# Design review: a helical minibinder against plant profilin

The target was profilin, an actin-binding protein, from a flowering plant (Mesangiospermae): MSWQTYVDDHLMCEIEGNHLSAAAIIGQDGSVWAQSATFPQLKPEEVTGIVRDFDEPGTLAPTGLYLGGTKYMVIQGEPGAVIRGKKGPGGVTVKKTTLALLIGIYDEPMTPGQCNMIVERLGDYLVEQGL

The starting design was a minibinder of 93 residues: MSRLLRILAKGPENFTPRERRLLVRNAARLFREVAAEGRRAIPRATPNDRGRIRAMADLLERYAERVRRGDRELARKRLRAAWFLLQHALRYD

Structure prediction before any mutation:
Amino acid sequence: MSWQTYVDDHLMCEIEGNHLSAAAIIGQDGSVWAQSATFPQLKPEEVTGIVRDFDEPGTLAPTGLYLGGTKYMVIQGEPGAVIRGKKGPGGVTVKKTTLALLIGIYDEPMTPGQCNMIVERLGDYLVEQGL
Amino acid sequence: MSRLLRILAKGPENFTPRERRLLVRNAARLFREVAAEGRRAIPRATPNDRGRIRAMADLLERYAERVRRGDRELARKRLRAAWFLLQHALRYD
Repeated sequence: MSWQTYVDDHLMCEIEGNHLSAAAIIGQDGSVWAQSATFPQLKPEEVTGIVRDFDEPGTLAPTGLYLGGTKYMVIQGEPGAVIRGKKGPGGVTVKKTTLALLIGIYDEPMTPGQCNMIVERLGDYLVEQGL
Repeated sequence: MSRLLRILAKGPENFTPRERRLLVRNAARLFREVAAEGRRAIPRATPNDRGRIRAMADLLERYAERVRRGDRELARKRLRAAWFLLQHALRYD
């Protein structure tokens, strides 16, 4: 199974009739390992900020979470493990694994809970494998 | 390709109990051999694959050192990570 297969089959999969709008698996250095066609190009400082918040929780909240220049309000996550963001009826879940960051972006009708479930279950599996 | 690598390439779902025990018993050497195969593939890899392969090779070397120092559970728990890197390396062989 390739990293692109994880994105295509395990992140962009259907859940309760809905799909993520975009998804990617990113190295913590900012390199793109796999992404959906719709995933925005990230700026290096956006990835650095995410990694810093995983190391020092709460550092993104004052300024926001940016993905491809789009700002998301940081909401309750799981320190060191999950960062969650909101923009209107849509949002984003970022899950840290040993090697990478899993990012899922959603819009309505997908719910925050559905996005969290898709992204976090793959992330938990990868963490269990040491990835 | 070494005997350990040939067994690993079968995938974790396809190991016999004896093969799994052999891989686990030799995990530190196995992880270093897979990391070396990954590093050999880097010059031929696409830019995106190079970063990924390097990160995975570095991680397996750290796992090999931890196994050498006595962390026996890593030997069992990280065979899939090793298999993933080997698969990436073999794409460029």

The site brought together profilin's N-terminal region (Met1, Trp3, Tyr6), the strand residue Trp33, a loop carrying Thr98 and Leu99, and the C-terminal helix and tail (Tyr125, Glu128, Gln129, Gly130, Leu131). Helix 3 of the binder ran from target Trp33 past the loop to Gly130, while helix 4 lay against both ends of the target chain. All structures described here, and every gain, loss or tie, were computed rather than measured.

Each candidate carried a replacement in the binder and was compared with the current lead, the best design up to that point.

## Aromatic residues facing the target's termini

Phe84Val, in helix 4, ranked about level with the starting design. The phenylalanine had rested against target Met1, Tyr6 and Leu131, whereas the smaller valine touched only Trp3. The contacts did not explain why this exchange cost nothing apparent. Phe84 was kept.

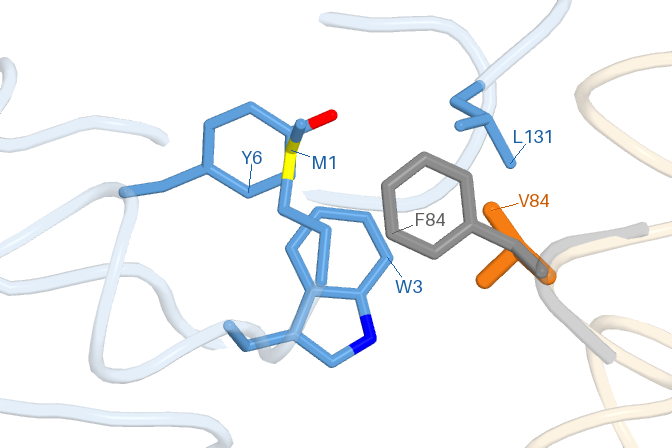
Phe84Val, with the old side chain in gray, the new one in orange, and target Met1, Trp3, Tyr6 and Leu131 in blue. Dashes in these pictures mark polar contacts in a single prediction; the text follows the consensus of the predictions, so the two can differ.

For Tyr63Ser, in helix 3, the predicted effect was neutral. Serine gave up the tyrosine's hydrogen bond to the backbone of target Gly130 and found no lasting contact of its own. Binder Leu59 also lost target Thr98, and binder Arg78 lost both its hydrogen bond to the Glu128 backbone and its contact with Gln129. The starting design tolerated these losses but remained the current lead.

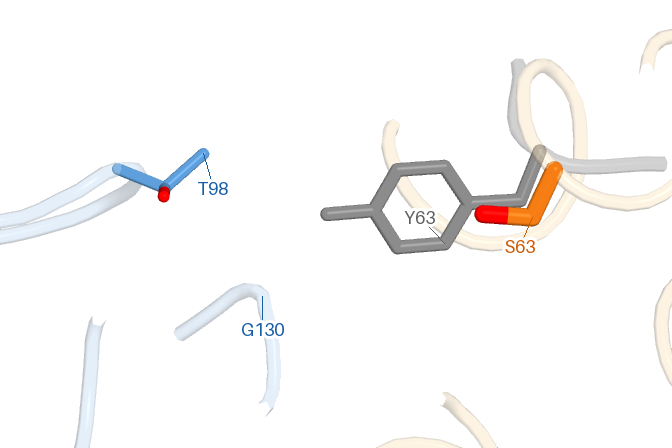
Tyr63Ser, shown with target Thr98 and Gly130.

## Helix 3 along the tryptophans and the Leu99 loop

With Arg52Val, the modelled interaction got stronger. Arginine had lain against target Trp3 and Trp33 and hydrogen-bonded to the Trp33 backbone. Valine kept both tryptophan contacts without that bond, and binder Phe84 gained a contact with Trp3. A compact nonpolar group may have suited this aromatic surface better than a long, flexible, charged one. This candidate became the current lead.

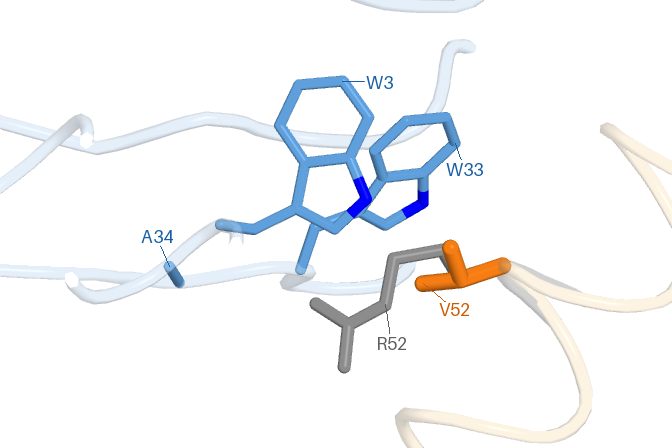
Arg52Val beside target Trp3, Trp33 and Ala34.

Leu59Lys ranked lower than the new lead and was set aside. Leucine had covered both Thr98 and Leu99 of the target loop; lysine reached only Leu99, and binder Val52 lost touch with target Trp3. A branched hydrocarbon probably fitted this patch better than a slender chain ending in a charge that needs water or a polar partner.

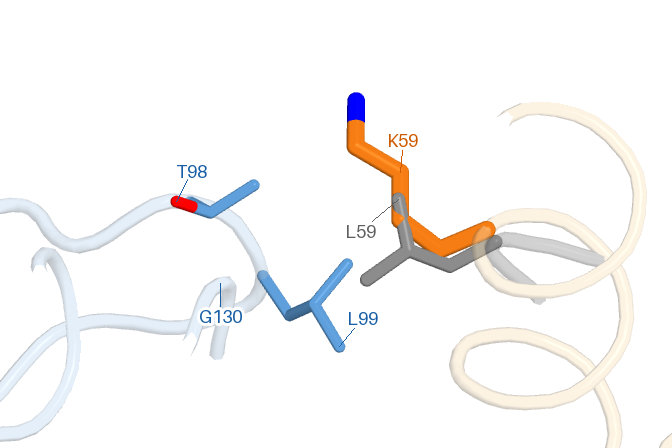
Leu59Lys with target Thr98, Leu99 and Gly130.

## Helix 4 at the end of the target's C-terminal helix

The predicted effect of Arg78Gln was negative. Arginine had donated a hydrogen bond to the backbone of target Glu128 and lain along Gln129 and Gly130, two residues that the shorter glutamine only grazed. Binder Arg80 gained a hydrogen bond to Gln129, but binder Ala81 and Phe84 lost target Leu131 and Ser2, respectively. Arginine's reach and charge plausibly suited the exposed carbonyls at the end of a helix, and it stayed.

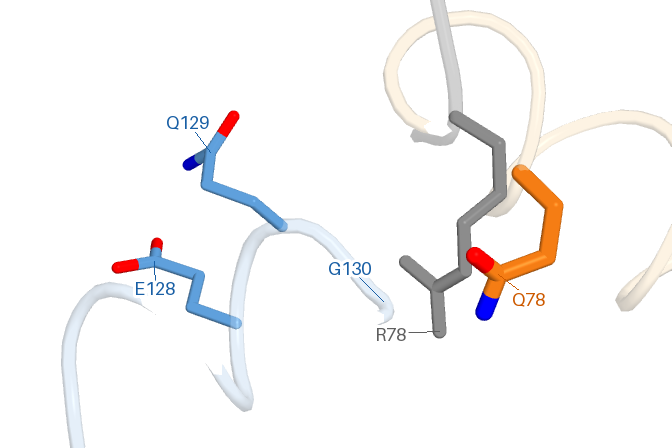
Arg78Gln next to target Glu128, Gln129 and Gly130.

Lys77Arg left the ranking essentially unchanged. Lysine had only brushed target Glu128 and Gln129, and arginine made a similarly faint contact with Gln129. Exchanging one positive side chain for another at the rim seemed to matter little, and the replacement was not kept.

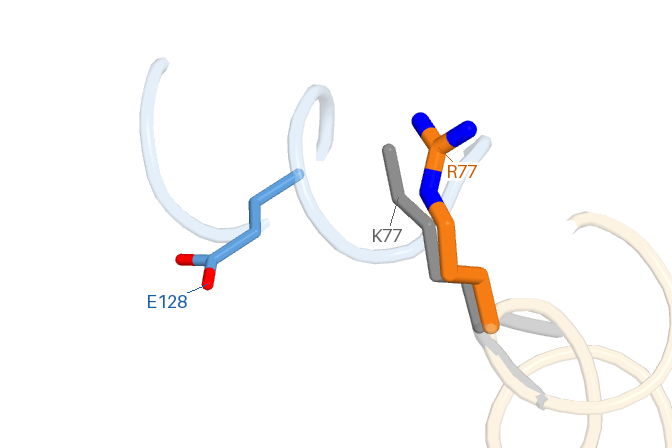
Lys77Arg, shown with target Glu128.

## The two ends of the helix 3 interface

Gly51Pro made the modelled interaction much stronger. Glycine had made no consistent contact, while the proline ring settled against target Ser31. Proline also restricts the backbone and is often well accommodated near the start of a helix, so the gain could have come from reduced flexibility as well as added contact. The current lead now carried Gly51Pro/Arg52Val.

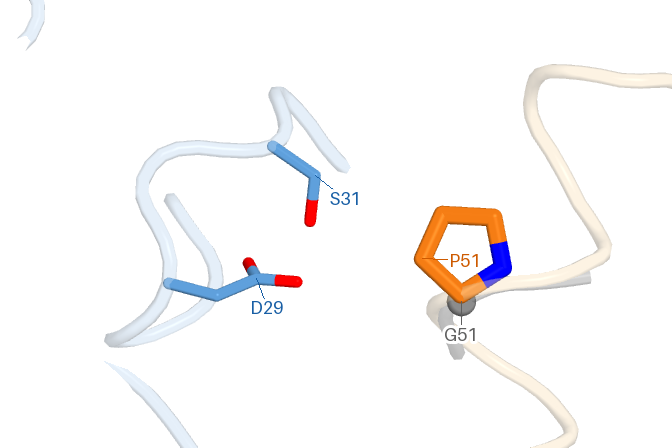
Gly51Pro near target Asp29 and Ser31.

Tyr63Ala ranked far lower than that lead. Alanine lost both the hydrogen bond and the packing at target Gly130. Binder Leu59 again let go of target Thr98, and binder Arg78 of Glu128 and Gln129, although binder Arg80 gained a hydrogen bond to Gln129. Much the same losses had been tolerated with serine, so the contacts alone did not explain the difference; the tyrosine may have mattered more in the improved lead. It was retained.

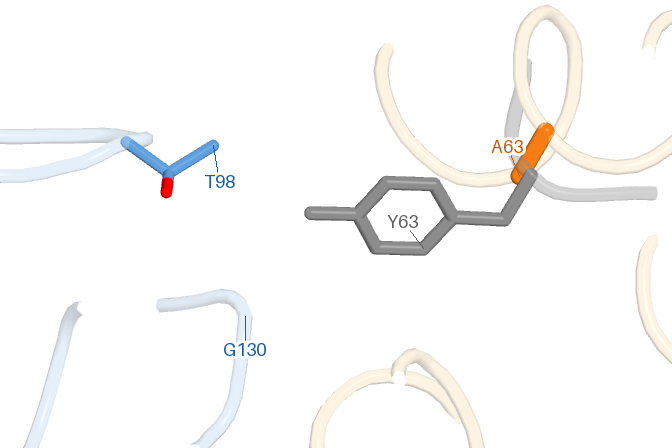
Tyr63Ala with target Thr98 and Gly130.

Val52Ala had a large positive predicted effect. In the current lead, valine touched only target Trp33, and alanine preserved that contact. Three other binder residues gained partners: Asn48 met target Trp33, Met56 met Leu99, and His88 met Ser2. The smaller side chain probably let the binder seat more closely across the site. The candidate was adopted, making the current lead Gly51Pro/Arg52Ala relative to the start.

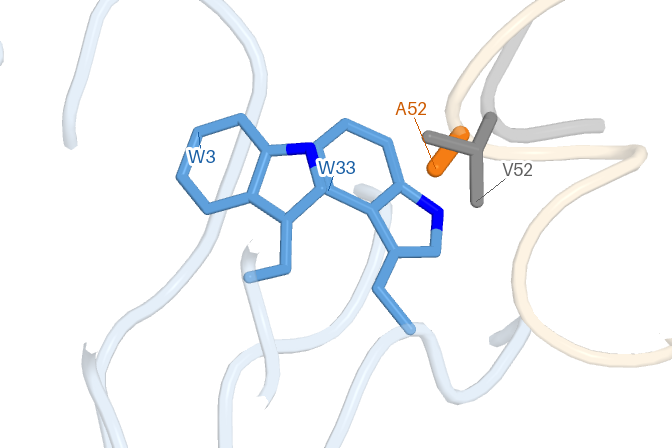
Val52Ala beside target Trp3 and Trp33.

## The helix 4 contact face and the scaffold behind it

With Phe84Trp, the modelled interaction got weaker. Tryptophan touched the same target residues as phenylalanine did in this lead (Met1, Ser2, Trp3, Tyr6 and Leu131), while binder His88 lost Ser2. The larger ring thus found no new partner and may have crowded its surroundings, a reading compatible with the earlier tolerance of valine. Phe84 stayed.

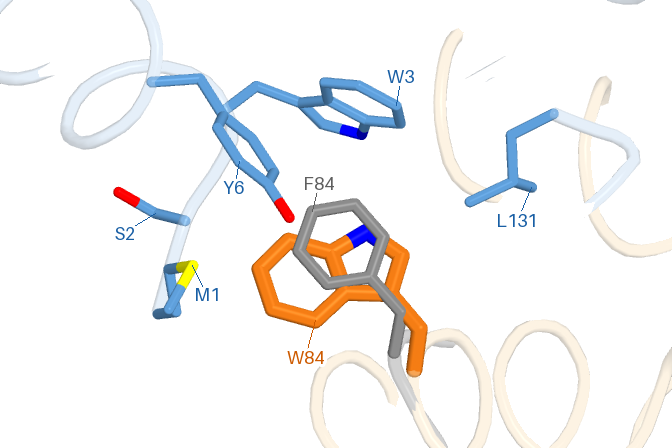
Phe84Trp among target Met1, Ser2, Trp3, Tyr6 and Leu131.

Leu22Phe, in helix 2, ranked on a par with the current lead. Neither side chain was in steady contact with profilin, so the added aromatic bulk had no evident way to contribute at the interface. It was not carried forward.

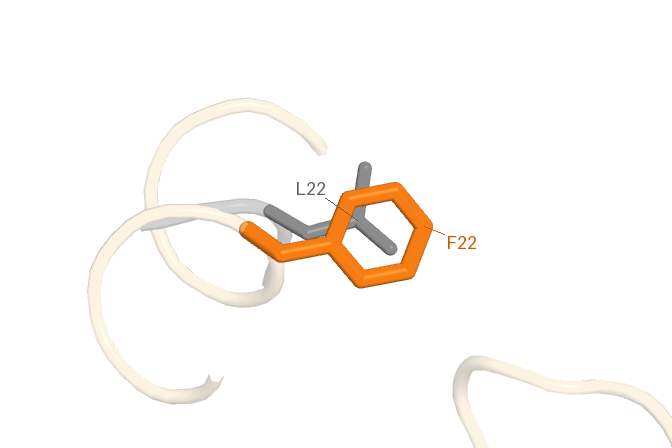
Leu22Phe, with no target residue close enough to be drawn.

For Ala81Thr, the predicted effect was strongly negative. Threonine kept alanine's contact with target Leu131 and added a hydrogen bond to the Gln129 backbone. However, binder Tyr63 no longer packed against target Gly130, and binder Phe84 lost Met1 and Ser2. A beta-branched residue, bulkier and less suited to a helix, likely disturbed a close fit by more than the new bond could repay. Ala81 was retained.

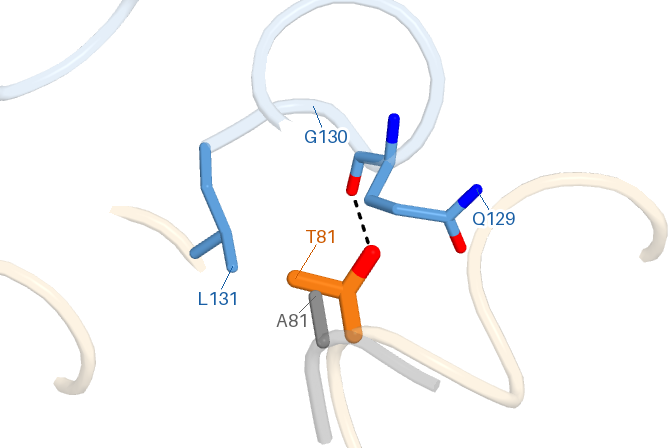
Ala81Thr against target Gln129, Gly130 and Leu131.

## The rim around the target's C-terminal tail

Arg72Pro, early in helix 4, made no appreciable difference to the modelled interaction. Neither arginine nor proline held a contact with the target. Any stiffening of the backbone here, away from the interface, brought no evident benefit, and the lead was unchanged.

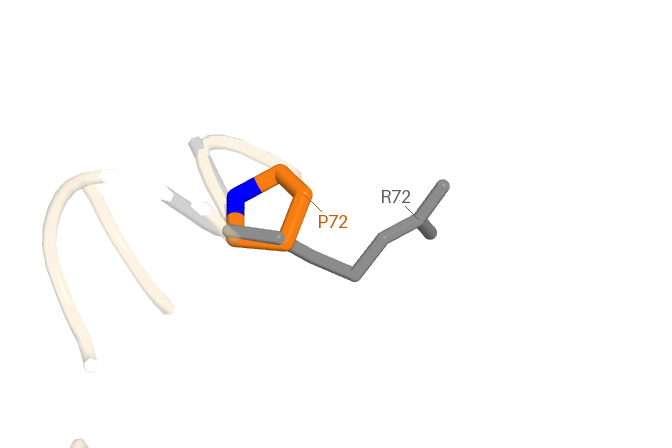
Arg72Pro, with no target residue near enough to appear.

Lys77Gly ranked about the same as the current lead and was not adopted. Lysine had skimmed target Gln129, and glycine lay in marginal contact with Glu128 and Gln129. Binder Arg78 lost its hydrogen bond to the Glu128 backbone without an evident penalty, suggesting that this bond alone did not account for the earlier preference for arginine over glutamine at position 78.

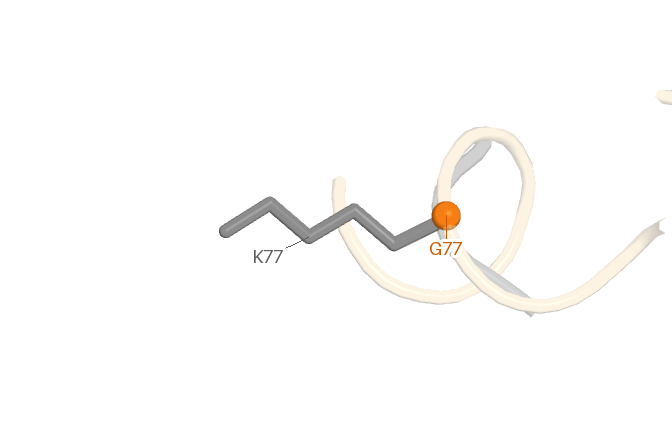
Lys77Gly, with no target residue within drawing range.

Tyr63Gly weakened the modelled interaction. Removing the side chain eliminated the hydrogen bond and packing at target Gly130. Binder Met56 also lost target Leu99, and binder Arg78 lost Glu128 and Gln129. All three small replacements at position 63 had cost Arg78 those same contacts, so the tyrosine probably helped position its neighbours against the tail. Glycine may also have loosened helix 3. Tyr63 remained.

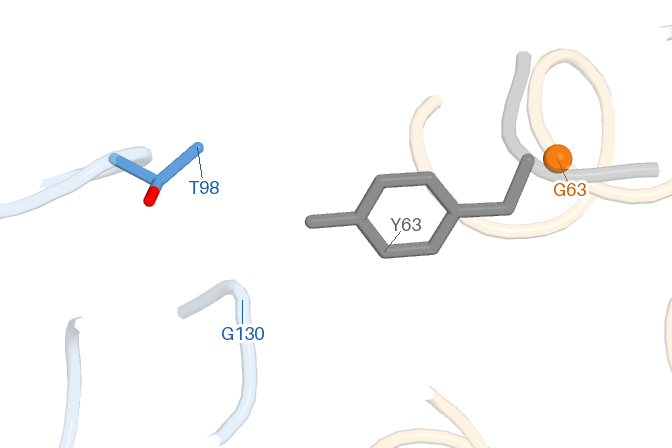
Tyr63Gly near target Thr98 and Gly130.

## The start of helix 3 beside target Ser31 and Trp33

The predicted effect of Pro51Ala was neutral. Proline had sat against target Ser31, whereas alanine only lightly touched Ser31 and Trp33. Since alanine did about as well with less contact, the earlier gain may have owed more to replacing a flexible glycine than to the proline ring itself. The lead kept Pro51.

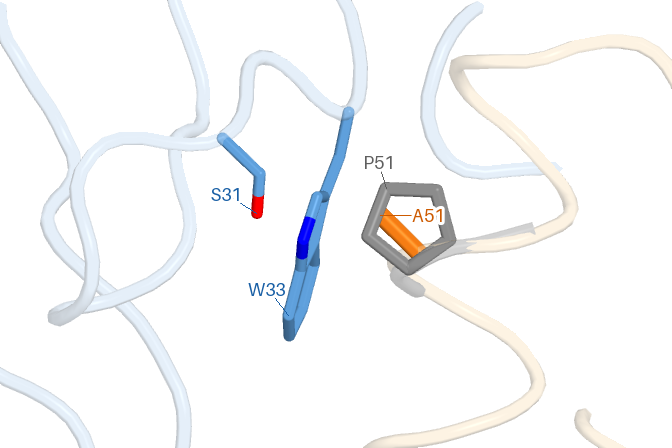
Pro51Ala with target Ser31 and Trp33.

Ala52Pro ranked lower than the current lead. Proline reached target Trp3 as well as the Trp33 that alanine had touched, but binder Asn48 lost its own contact with Trp33. A second consecutive proline, bulkier than alanine and lacking a backbone NH, may have distorted this turn of the helix. Alanine was kept.

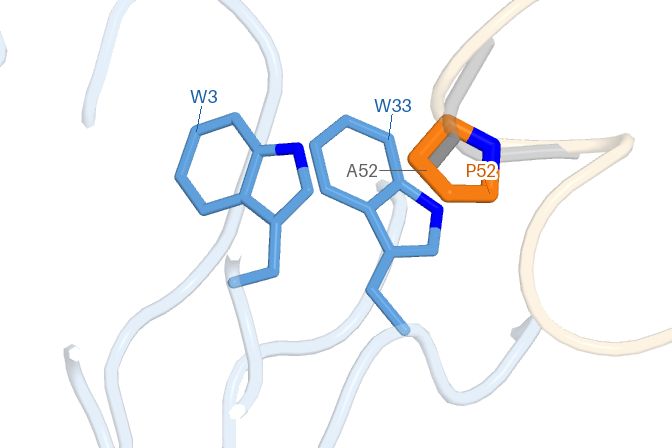
Ala52Pro beside target Trp3 and Trp33.

## Helix 4 beside the target's N-terminus

Gln87Val left the modelled interaction about as strong as before. Both the polar glutamine and the nonpolar valine made only glancing contact with target Met1, so this edge position seemed indifferent to the change in chemistry. The replacement was not taken up.

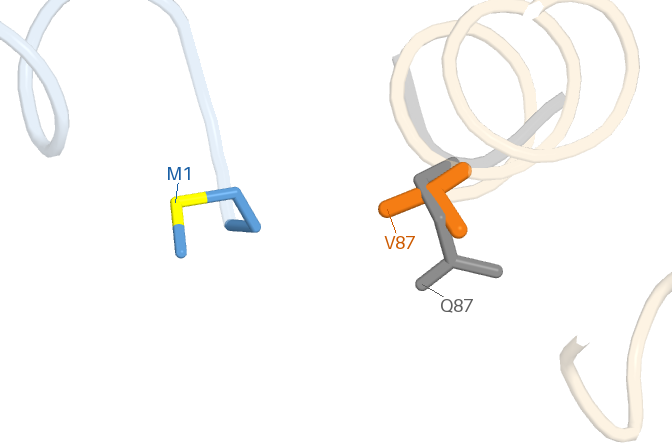
Gln87Val, shown with target Met1.

His88Thr ranked roughly level with the current lead. Histidine had leaned on target Ser2 and Trp3, while threonine made no persistent contact, and binder Phe84 lost target Leu131. The contacts did not explain why these losses were tolerated. His88 stayed in place.

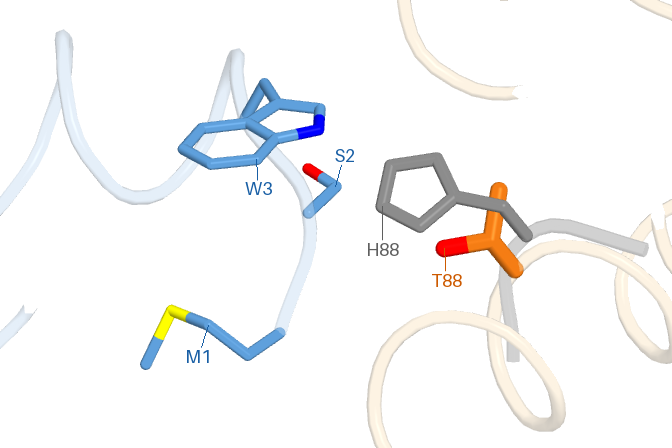
His88Thr near target Met1, Ser2 and Trp3.

## The whole interface

The best design overall carried Gly51Pro/Arg52Ala, the latter reached by way of valine. It ranked far higher than the starting design, and its interface was predicted with confidence.

Its sequence was: MSRLLRILAKGPENFTPRERRLLVRNAARLFREVAAEGRRAIPRATPNDRPAIRAMADLLERYAERVRRGDRELARKRLRAAWFLLQHALRYD

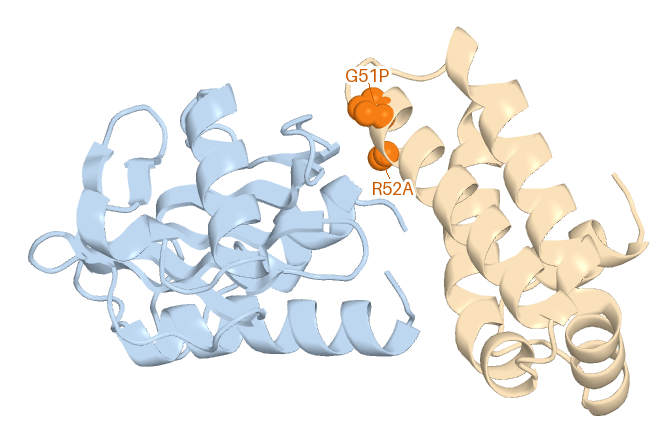
The whole final complex, with the target in pale blue, the binder in pale orange, and the side chains that differ from the start (Gly51Pro/Arg52Ala) as orange spheres.

The predictions favored small side chains where helix 3 met target Ser31 and Trp33. At binder position 52, alanine was preferred to valine and proline, and valine to arginine. At position 51, proline far outranked glycine, and alanine served about as well as proline. Binder Asn48 and Ala55 also touched Trp33, and Met56 bridged target Trp3, Leu99 and Leu131, though none of these three was varied. Against the target's Thr98 and Leu99, nonpolar leucine at position 59 was favored over lysine.

Around the target's C-terminal tail, the predictions favored binder Tyr63 and Arg78, both long enough to hydrogen-bond to exposed backbone, together with a small Ala81 against target Leu131. Binder Phe84 spanned the two target termini; tryptophan ranked lower there, and valine was neutral in its only test, on the starting design. Binder Arg80 and Trp83 touched target Gln129 and Met1, respectively, but went untested. Positions 22, 72, 77, 87 and 88 were indifferent to the replacements tried.

The choices to avoid, by these predictions, were extra bulk at binder positions 52, 81 and 84, glycine at 51, lysine at 59, and shortening Tyr63 or Arg78 in an improved lead. Hydrogen bonds alone were a poor guide, since Arg52Val lost one and ranked higher while Ala81Thr gained one and ranked far lower. The models favored a closely seated, largely nonpolar face, with small residues where the helices approached profilin and long polar ones reaching the backbone at its C-terminal end.